Target, 6,7-dimethyl-8-ribityllumazine synthase from the Terrabacteria group: MRQIQGVIDGRGLKVCLVASRFNETIVKQLVEGASRGFRQHGVSDEDTELIWVPGAFEIATAVSARLERGGVNALVALGAVIRGETPHFEYVAQGVASGLAELGVRHQVAIGFGVLTVNTVEQAAERAGGKLGNKGLEAACAALELASVLRSIREGSCEALTEPGRGMAIFDRPRNSR

Starting design, a 68-residue minibinder: SEPYSFAQIAILIELFDDAYEMLKQGFSNEALLRLFDARTAGFSDAQRAQALRKYRRFIREYREKHGQ

Backbone model:
């Protein structure tokens, strides 16, 4: 079977982080993770842009505006939506997920999803650099991998993963259940 | 069921926040349902039915939690 699979390789890419300020202590840890993921895979700091928005609901609007300008190969959305006294958080989570999915399809661009939807601050912390890893790091790596897949689709690239010396990077991608 | 638009999601966010404040102030179910009707006037029948089920559940759970 012929396969197209990506690699986690950020060399030469311009990337953008869009981060929600709500629950800022948690989101800063997600930003740290995503930034580290980019650096570890060859994205230079001068090619990394960070945009802060007030809350998770505003992420999709900022991503839309940034994509209209062009010049970005991958984006990562970062936020923490924590259950409160009303169903408010459910609609915020639905809005950000739906908005980002639509933008990724419309612009055919890699958007890593690092927006936590959890019941407690402790659960958020566990996924922002605690015992369950860093969702920001995972989202950044997924964005780079998808950017690679999209490039291969557009260029009609060969079966890179089944050939020695070209497919090794994909087998060291973290495998996470959600 | 029919998905909500981005604008409709914003309406629902404000609706539930406002309903919560009304519950804390002791407003009746009739007043809360009037708010729902006013805010969802532009929604389809299917969208309204889905939102109303969640809205009624929210009110019920609040009143059970607070002995009302």
């Amino acid at each position: 079977m012929r396969q197209i699979q990506g690699v986690i390789d950020g060399r030469g890419l311009k990337v953008c982080l869009v981060a929600s300020r709500f629950n800022e202590t948690i989101v800063k840890q997600l930003v740290e993770g995503a930034s580290r993921g980019f650096r570890q895979h060859g994205v230079s700091d001068e090619d990394t842009e960070l945009i802060w928005v007030p809350g998770a609901f505003e992420i999709a609007t900022a991503v839309s505006a940034r994509l209209e300008r062009g010049g970005v190969n991958a984006l990562v959305a970062l936020g923490a939506v924590i259950r409160g006294e009303t169903p408010h958080f459910e609609y915020v989570a639905q809005g950000v997920a739906s908005g980002l999915a639509e933008l990724g399809v419309r612009h055919q661009v890699a958007i890593g999803f690092g927006v936590l939807t959890v019941n407690t601050v402790e659960q958020a912390a566990e996924r922002a650099g605690g015992k369950l890893g860093n969702k920001g790091l995972e989202a950044a790596c997924a964005a780079l991998e998808l950017a690679s897949v999209l490039r291969s689709i557009r260029e009609g690239s060969c079966e890179a993963l089944t050939e020695p010396g070209r497919g090794m990077a994909i087998f060291d991608r973290p495998r996470n259940s959600r | 069921s029919e998905p909500y638009s981005f604008a409709q999601i914003a309406i629902l966010i404000e609706l539930f926040d406002d309903a919560y404040e009304m519950l804390k102030q002791g407003f009746s179910n009739e007043a809360l349902l009037r708010l729902f009707d006013a805010r969802t006037a532009g929604f389809s029948d299917a969208q309204r039915a889905q939102a109303l089920r969640k809205y009624r559940r929210f009110i019920r759970e609040y009143r059970e939690k607070h002995g009302q």

The site was mostly helical, with target Phe57, His88, Tyr91, Val92 and Gly95 forming a largely nonpolar surface beside the loop residues Glu85 and Thr86. The binder's first helix lay along it, presenting Phe6, Ile9, Ala10, Leu12, Ile13, Phe16, Asp17 and Tyr20. Its third helix added Phe58, along with salt bridges from Lys54 to target Glu90 and from Lys65 to target Glu85.

All structures and binding changes described here were predicted by computation, and none was observed in an experiment.

## Variant 1: positions 9 and 13

Ile9→Ser + Ile13→Glu sent computed binding down from the starting design. Both isoleucines had rested against target Phe57 and Tyr91, and the variant could not be placed reliably. Polar side chains probably suited this surface poorly, though the two effects were not separated.

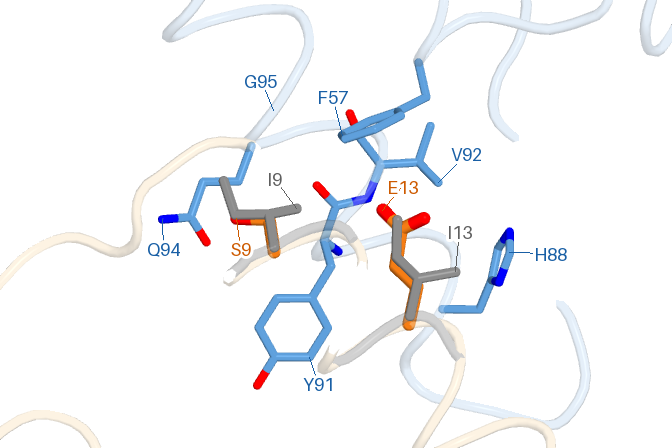
Ile9→Ser + Ile13→Glu laid onto the earlier design's pose, with old side chains gray, new ones orange, and target residues including Phe57, His88 and Tyr91 blue. Only one of the repeated predictions is pictured each time, with dashes for its possible hydrogen bonds; only those that persist from model to model count as bonds in the text.

## Variant 2: positions 6 and 13

With Phe6→Tyr + Ile13→Ala, computed binding was about the same. The tyrosine kept contact with target Phe57 and Gly95, reached Ala60 and hydrogen-bonded to the Phe57 backbone. The alanine touched only target His88, adding a hydrogen bond through its own backbone. Gains and losses may have cancelled.

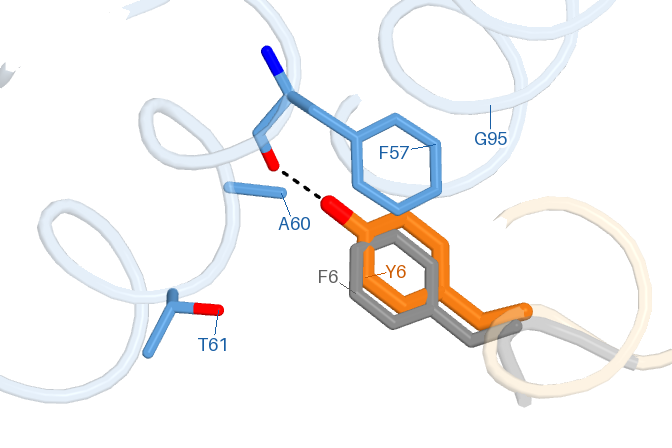
Phe6→Tyr beside target Phe57, Ala60, Thr61 and Gly95.

## Variant 3: positions 3 and 6

Pro3→Arg + Phe6→Leu left computed binding essentially unchanged. Binder position 3, in a loop, had no lasting contact either way. The leucine still met target Gly95 but lost Phe57, as did binder Ile9, suggesting that a ring at position 6 was dispensable.

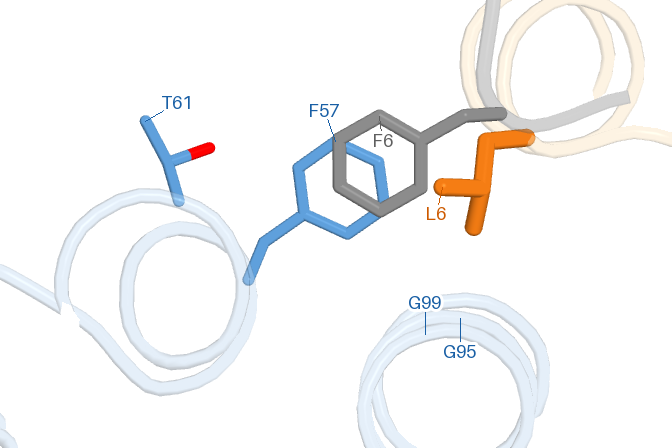
Phe6→Leu near target Phe57 and Gly95.

## Variant 4: positions 20 and 54

After Tyr20→Ala + Lys54→Glu, computed binding went down, and no dependable bound arrangement emerged. Alanine removed a ring that had covered target Glu85 and Thr86, while glutamate reversed the charge that had paired with target Glu90. Lost packing, repulsion or both could have been responsible.

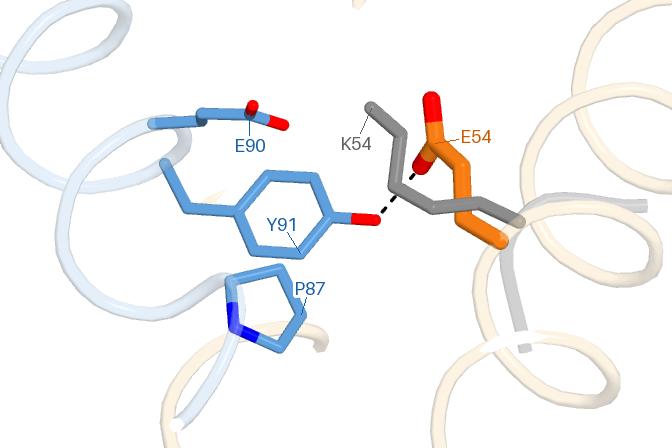
Lys54→Glu with target Pro87, Glu90 and Tyr91.

## Variant 5: position 9

Ile9→Phe raised computed binding, and this variant replaced the starting design as the current lead. Like the isoleucine, the ring lay against target Phe57, Tyr91, Gln94 and Gly95, although binder Tyr4 lost its contact with Tyr91. Glycine leaves open space on a helix surface, and the broader side chain may have covered that space better.

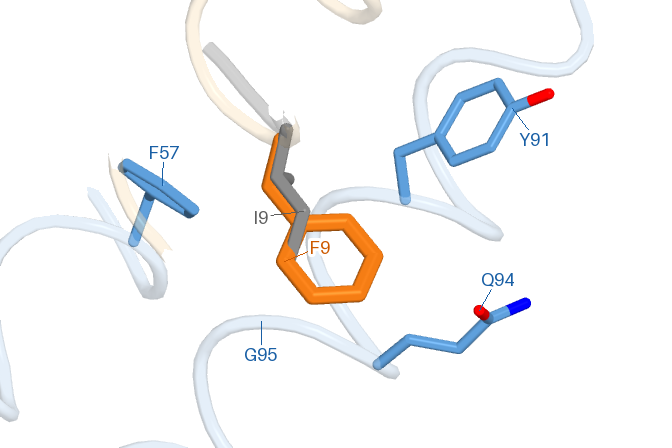
Ile9→Phe among target Phe57, Tyr91, Gln94 and Gly95.

## Variant 6: position 13

On the Phe9 design, Ile13→Ala held computed binding about level and was not kept. The alanine lost target Tyr91 and Val92, retained Phe57 and His88, and made a backbone hydrogen bond to His88. Binder Asp17 also gained a hydrogen bond to target Thr86, so polar contacts plausibly offset the lost packing.

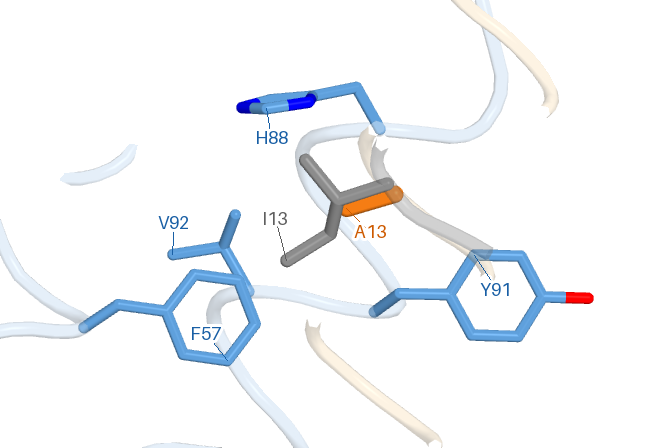
Ile13→Ala facing target Phe57, His88, Tyr91 and Val92.

## Variant 7: positions 13 and 54

Ile13→Trp + Lys54→Tyr drove computed binding far down, leaving the binder's placement uncertain. Tryptophan may have been too large for the isoleucine's space among target Phe57, His88, Tyr91 and Val92. Tyrosine also removed the charge that had paired with target Glu90.

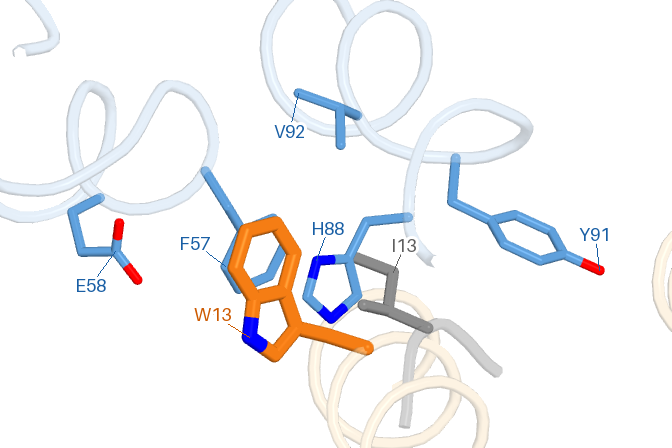
Ile13→Trp with target Phe57, His88, Tyr91 and Val92.

## Variant 8: positions 6 and 13

With Phe6→Lys + Ile13→Val, computed binding fell steeply, and no reliable complex was predicted. Binder Phe6 had touched target Phe57, Ala60 and Gly95. Since position 13 had tolerated the even smaller alanine, a charge on that nonpolar patch was the likelier cause, although lysine was not tested alone.

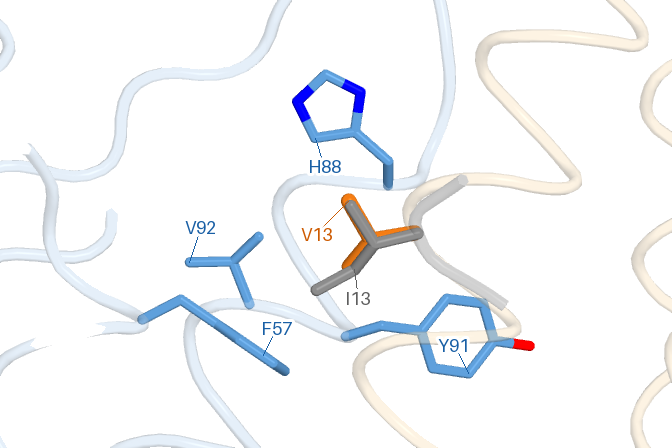
Ile13→Val beside target Phe57, His88, Tyr91 and Val92.

## Variant 9: position 16

Phe16→Lys brought computed binding down sharply. The phenylalanine had lain against target Pro87 and Tyr91, and without it the binder found no convincing position. A flexible, charged side chain was probably a poor substitute for a flat hydrophobic face against those rings.

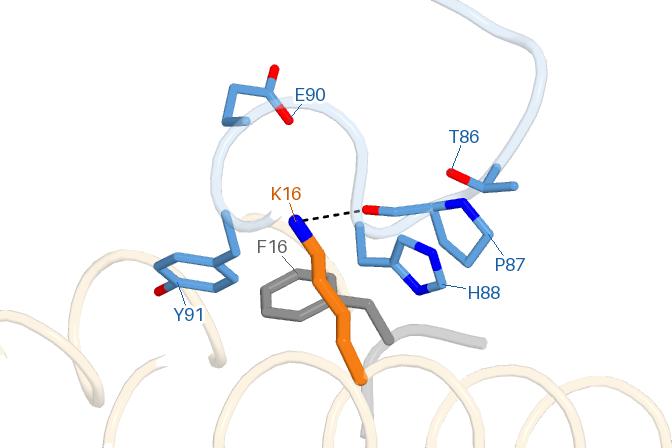
Phe16→Lys near target Pro87, His88 and Tyr91.

## Variant 10: positions 10 and 58

Ala10→Ile + Phe58→Tyr produced a large drop in computed binding, with no trustworthy bound structure. The alanine had touched target Phe57, and the phenylalanine target Thr86 and Pro87. A branched side chain could have crowded the first spot, or the added hydroxyl could have disturbed the second.

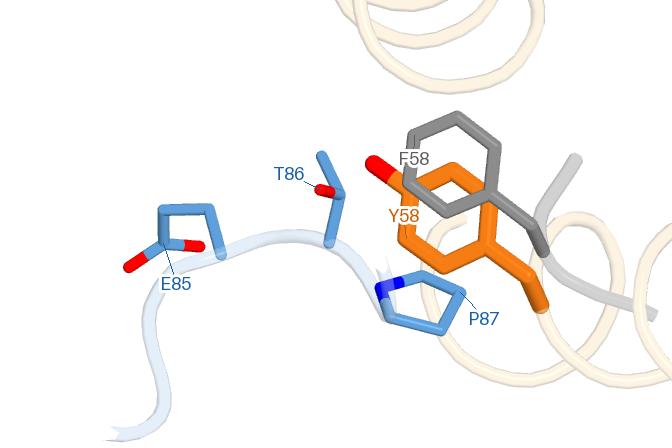
Phe58→Tyr beside target Glu85, Thr86 and Pro87.

## Variant 11: position 10

Ala10→Met lowered computed binding. Methionine met target Phe57 just as alanine had, so the contacts alone did not explain the loss. Perhaps the binder's helix passed too close to that ring to accommodate a long side chain comfortably.

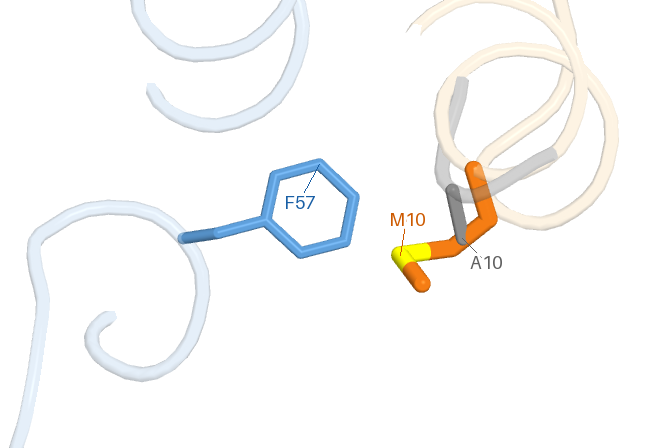
Ala10→Met next to target Phe57.

## Variant 12: position 12

After Leu12→Tyr, computed binding went far down. Leucine had leaned on target Tyr91, whereas the variant had no well-defined placement. The longer, stiffer tyrosine, with its polar tip, may not have fitted where a compact aliphatic group had.

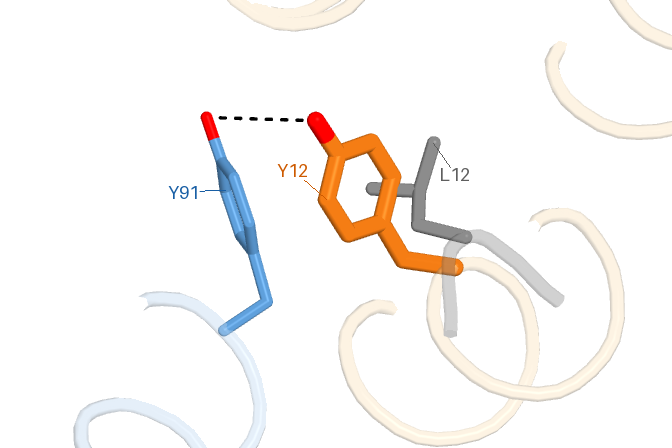
Leu12→Tyr next to target Tyr91.

## Variant 13: positions 6 and 9

Phe6→Trp + Phe9→Tyr took computed binding down. Tryptophan traded contact with target Ala60 for Gly99, while tyrosine kept the neighbours of binder Phe9 and added a hydrogen bond to target Gln94. Extra bulk or the cost of burying a hydroxyl may have outweighed the new bond.

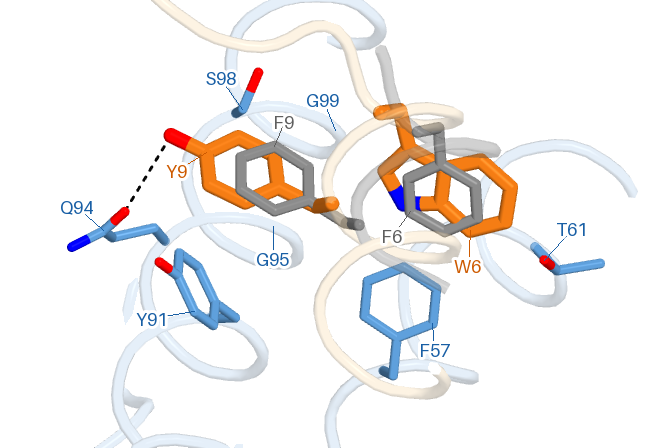
Phe6→Trp + Phe9→Tyr with target Phe57, Tyr91, Gln94, Gly95 and Gly99.

## Variant 14: position 14

Glu14→Pro made no appreciable difference to computed binding, so the Phe9 design remained the current lead. Neither residue engaged the target consistently, though binder Asp17 gained a hydrogen bond to target Thr86. Proline usually destabilizes a helix, so this apparent tolerance within the first helix deserved caution.

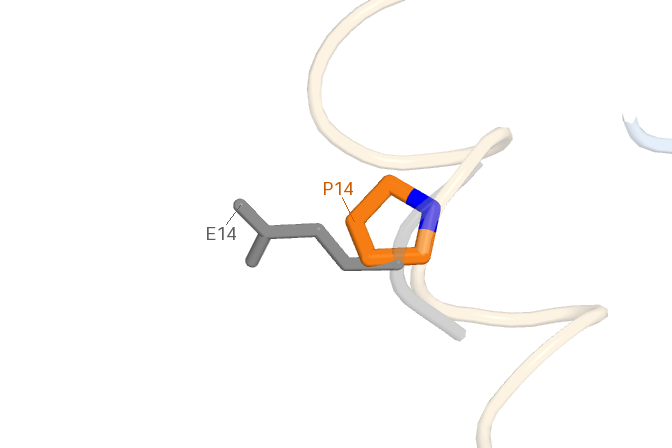
Glu14→Pro, with no target residue close enough to be drawn.

## Variant 15: positions 6 and 54

With Phe6→His + Lys54→His, computed binding went up, and both replacements joined Phe9 in the current lead. Binder His6 retained target Phe57 but lost Ala60 and Gly95. Binder His54 stayed against target Pro87 and Tyr91, exchanging the Glu90 salt bridge for a hydrogen bond to Tyr91, and binder Asp17 gained one to target Thr86. Histidine's compact ring can both pack and hydrogen-bond, which may have helped, but neither replacement was isolated.

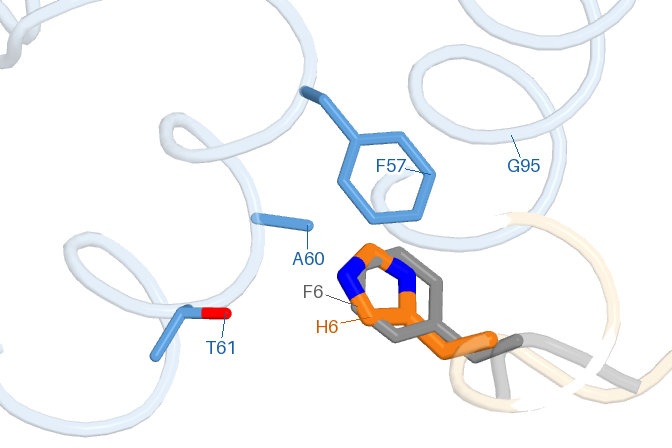
Phe6→His near target Phe57, Ala60, Thr61 and Gly95.

## Variant 16: position 10

Ala10→Ile moved computed binding down from the new lead. Isoleucine touched target Phe57, as alanine had, and found no additional partner. Together with the methionine result, this suggested that there was little room here.

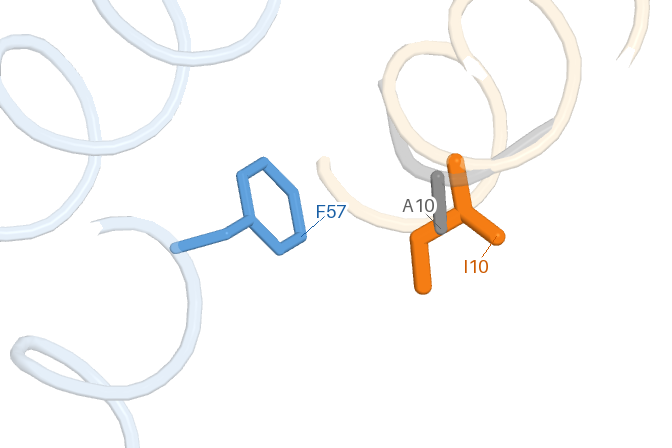
Ala10→Ile beside target Phe57.

## Variant 17: positions 10 and 13

Ala10→Gly + Ile13→Ala sent computed binding up, and both were carried into the current lead. Glycine only grazed target Phe57. Alanine gave up target Phe57, Tyr91 and Val92 but stayed against His88, hydrogen-bonding to it through its own backbone. Binder Phe9 lost target Phe57, while binder His6 gained a hydrogen bond to that residue's backbone and contact with target Gly95.

The smaller side chains may have let the helix settle closer. Ile13→Ala alone had been neutral on an earlier lead, so the gain could have come from glycine or from the combination, perhaps helped by the histidines.

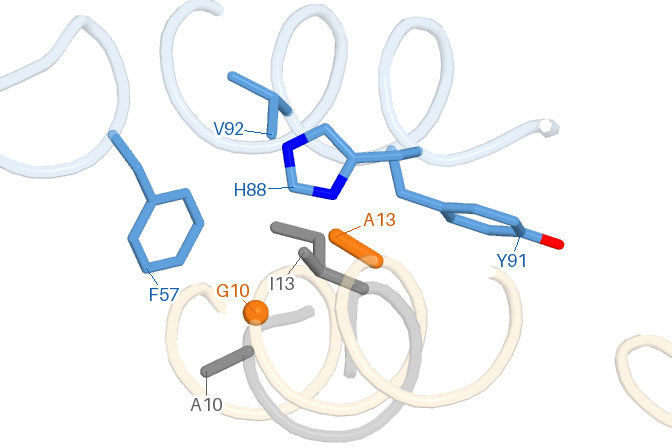
Ala10→Gly + Ile13→Ala facing target Phe57, His88, Tyr91 and Val92.

## Variant 18: positions 16 and 58

Following Phe16→Val + Phe58→Tyr, computed binding went down, and neither was kept. Valine still met target Pro87 and Tyr91 and added His88, while tyrosine preserved the contacts with target Thr86 and Pro87. Binder His54, however, lost target Pro87 and Tyr91, hydrogen bond included, so part of the cost may have been indirect.

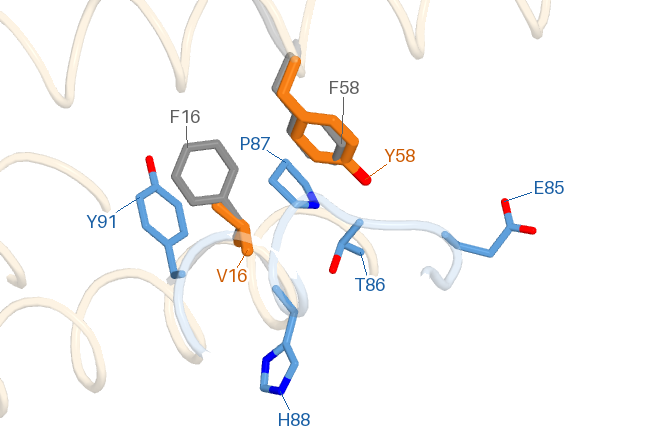
Phe16→Val + Phe58→Tyr with target Thr86, Pro87, His88 and Tyr91.

## The final design and what the target favored

The best design was variant 17, which carried Phe6→His + Ile9→Phe + Ala10→Gly + Ile13→Ala + Lys54→His. Its computed binding was far above that of the start, and its interface was predicted with confidence.

Final sequence: SEPYSHAQFGILAELFDDAYEMLKQGFSNEALLRLFDARTAGFSDAQRAQALRHYRRFIREYREKHGQ

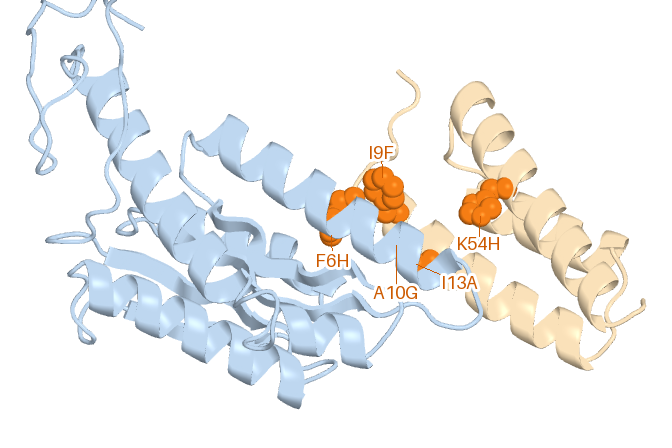
The whole final complex, with the target pale blue, the binder pale orange, and side chains that differ from the start as orange spheres.

The predictions favored a hydrophobic core around target Tyr91, made from aromatic rings at binder positions 9 and 16 and leucine at 12. Beside it, binder Tyr20 and Phe58 covered the target stretch from Glu85 to Pro87, though neither was varied alone. Facing target Phe57 and His88, the preferred pairing was small: glycine at binder position 10 with alanine at 13.

Around that core, the favored design used polar side chains with nearby hydrogen-bond partners. Binder His6 met the backbone of target Phe57, binder His54 met target Tyr91, and binder Asp17 met target Thr86 and His88. Neither starting salt bridge remained.

The predictions argued most directly against bulk at position 10, tyrosine at 12 and lysine at 16. Evidence from paired replacements also cautioned against lysine or tryptophan at 6, serine or tyrosine at 9, glutamate or tryptophan at 13, valine at 16, glutamate or tyrosine at 54, and tyrosine at 58.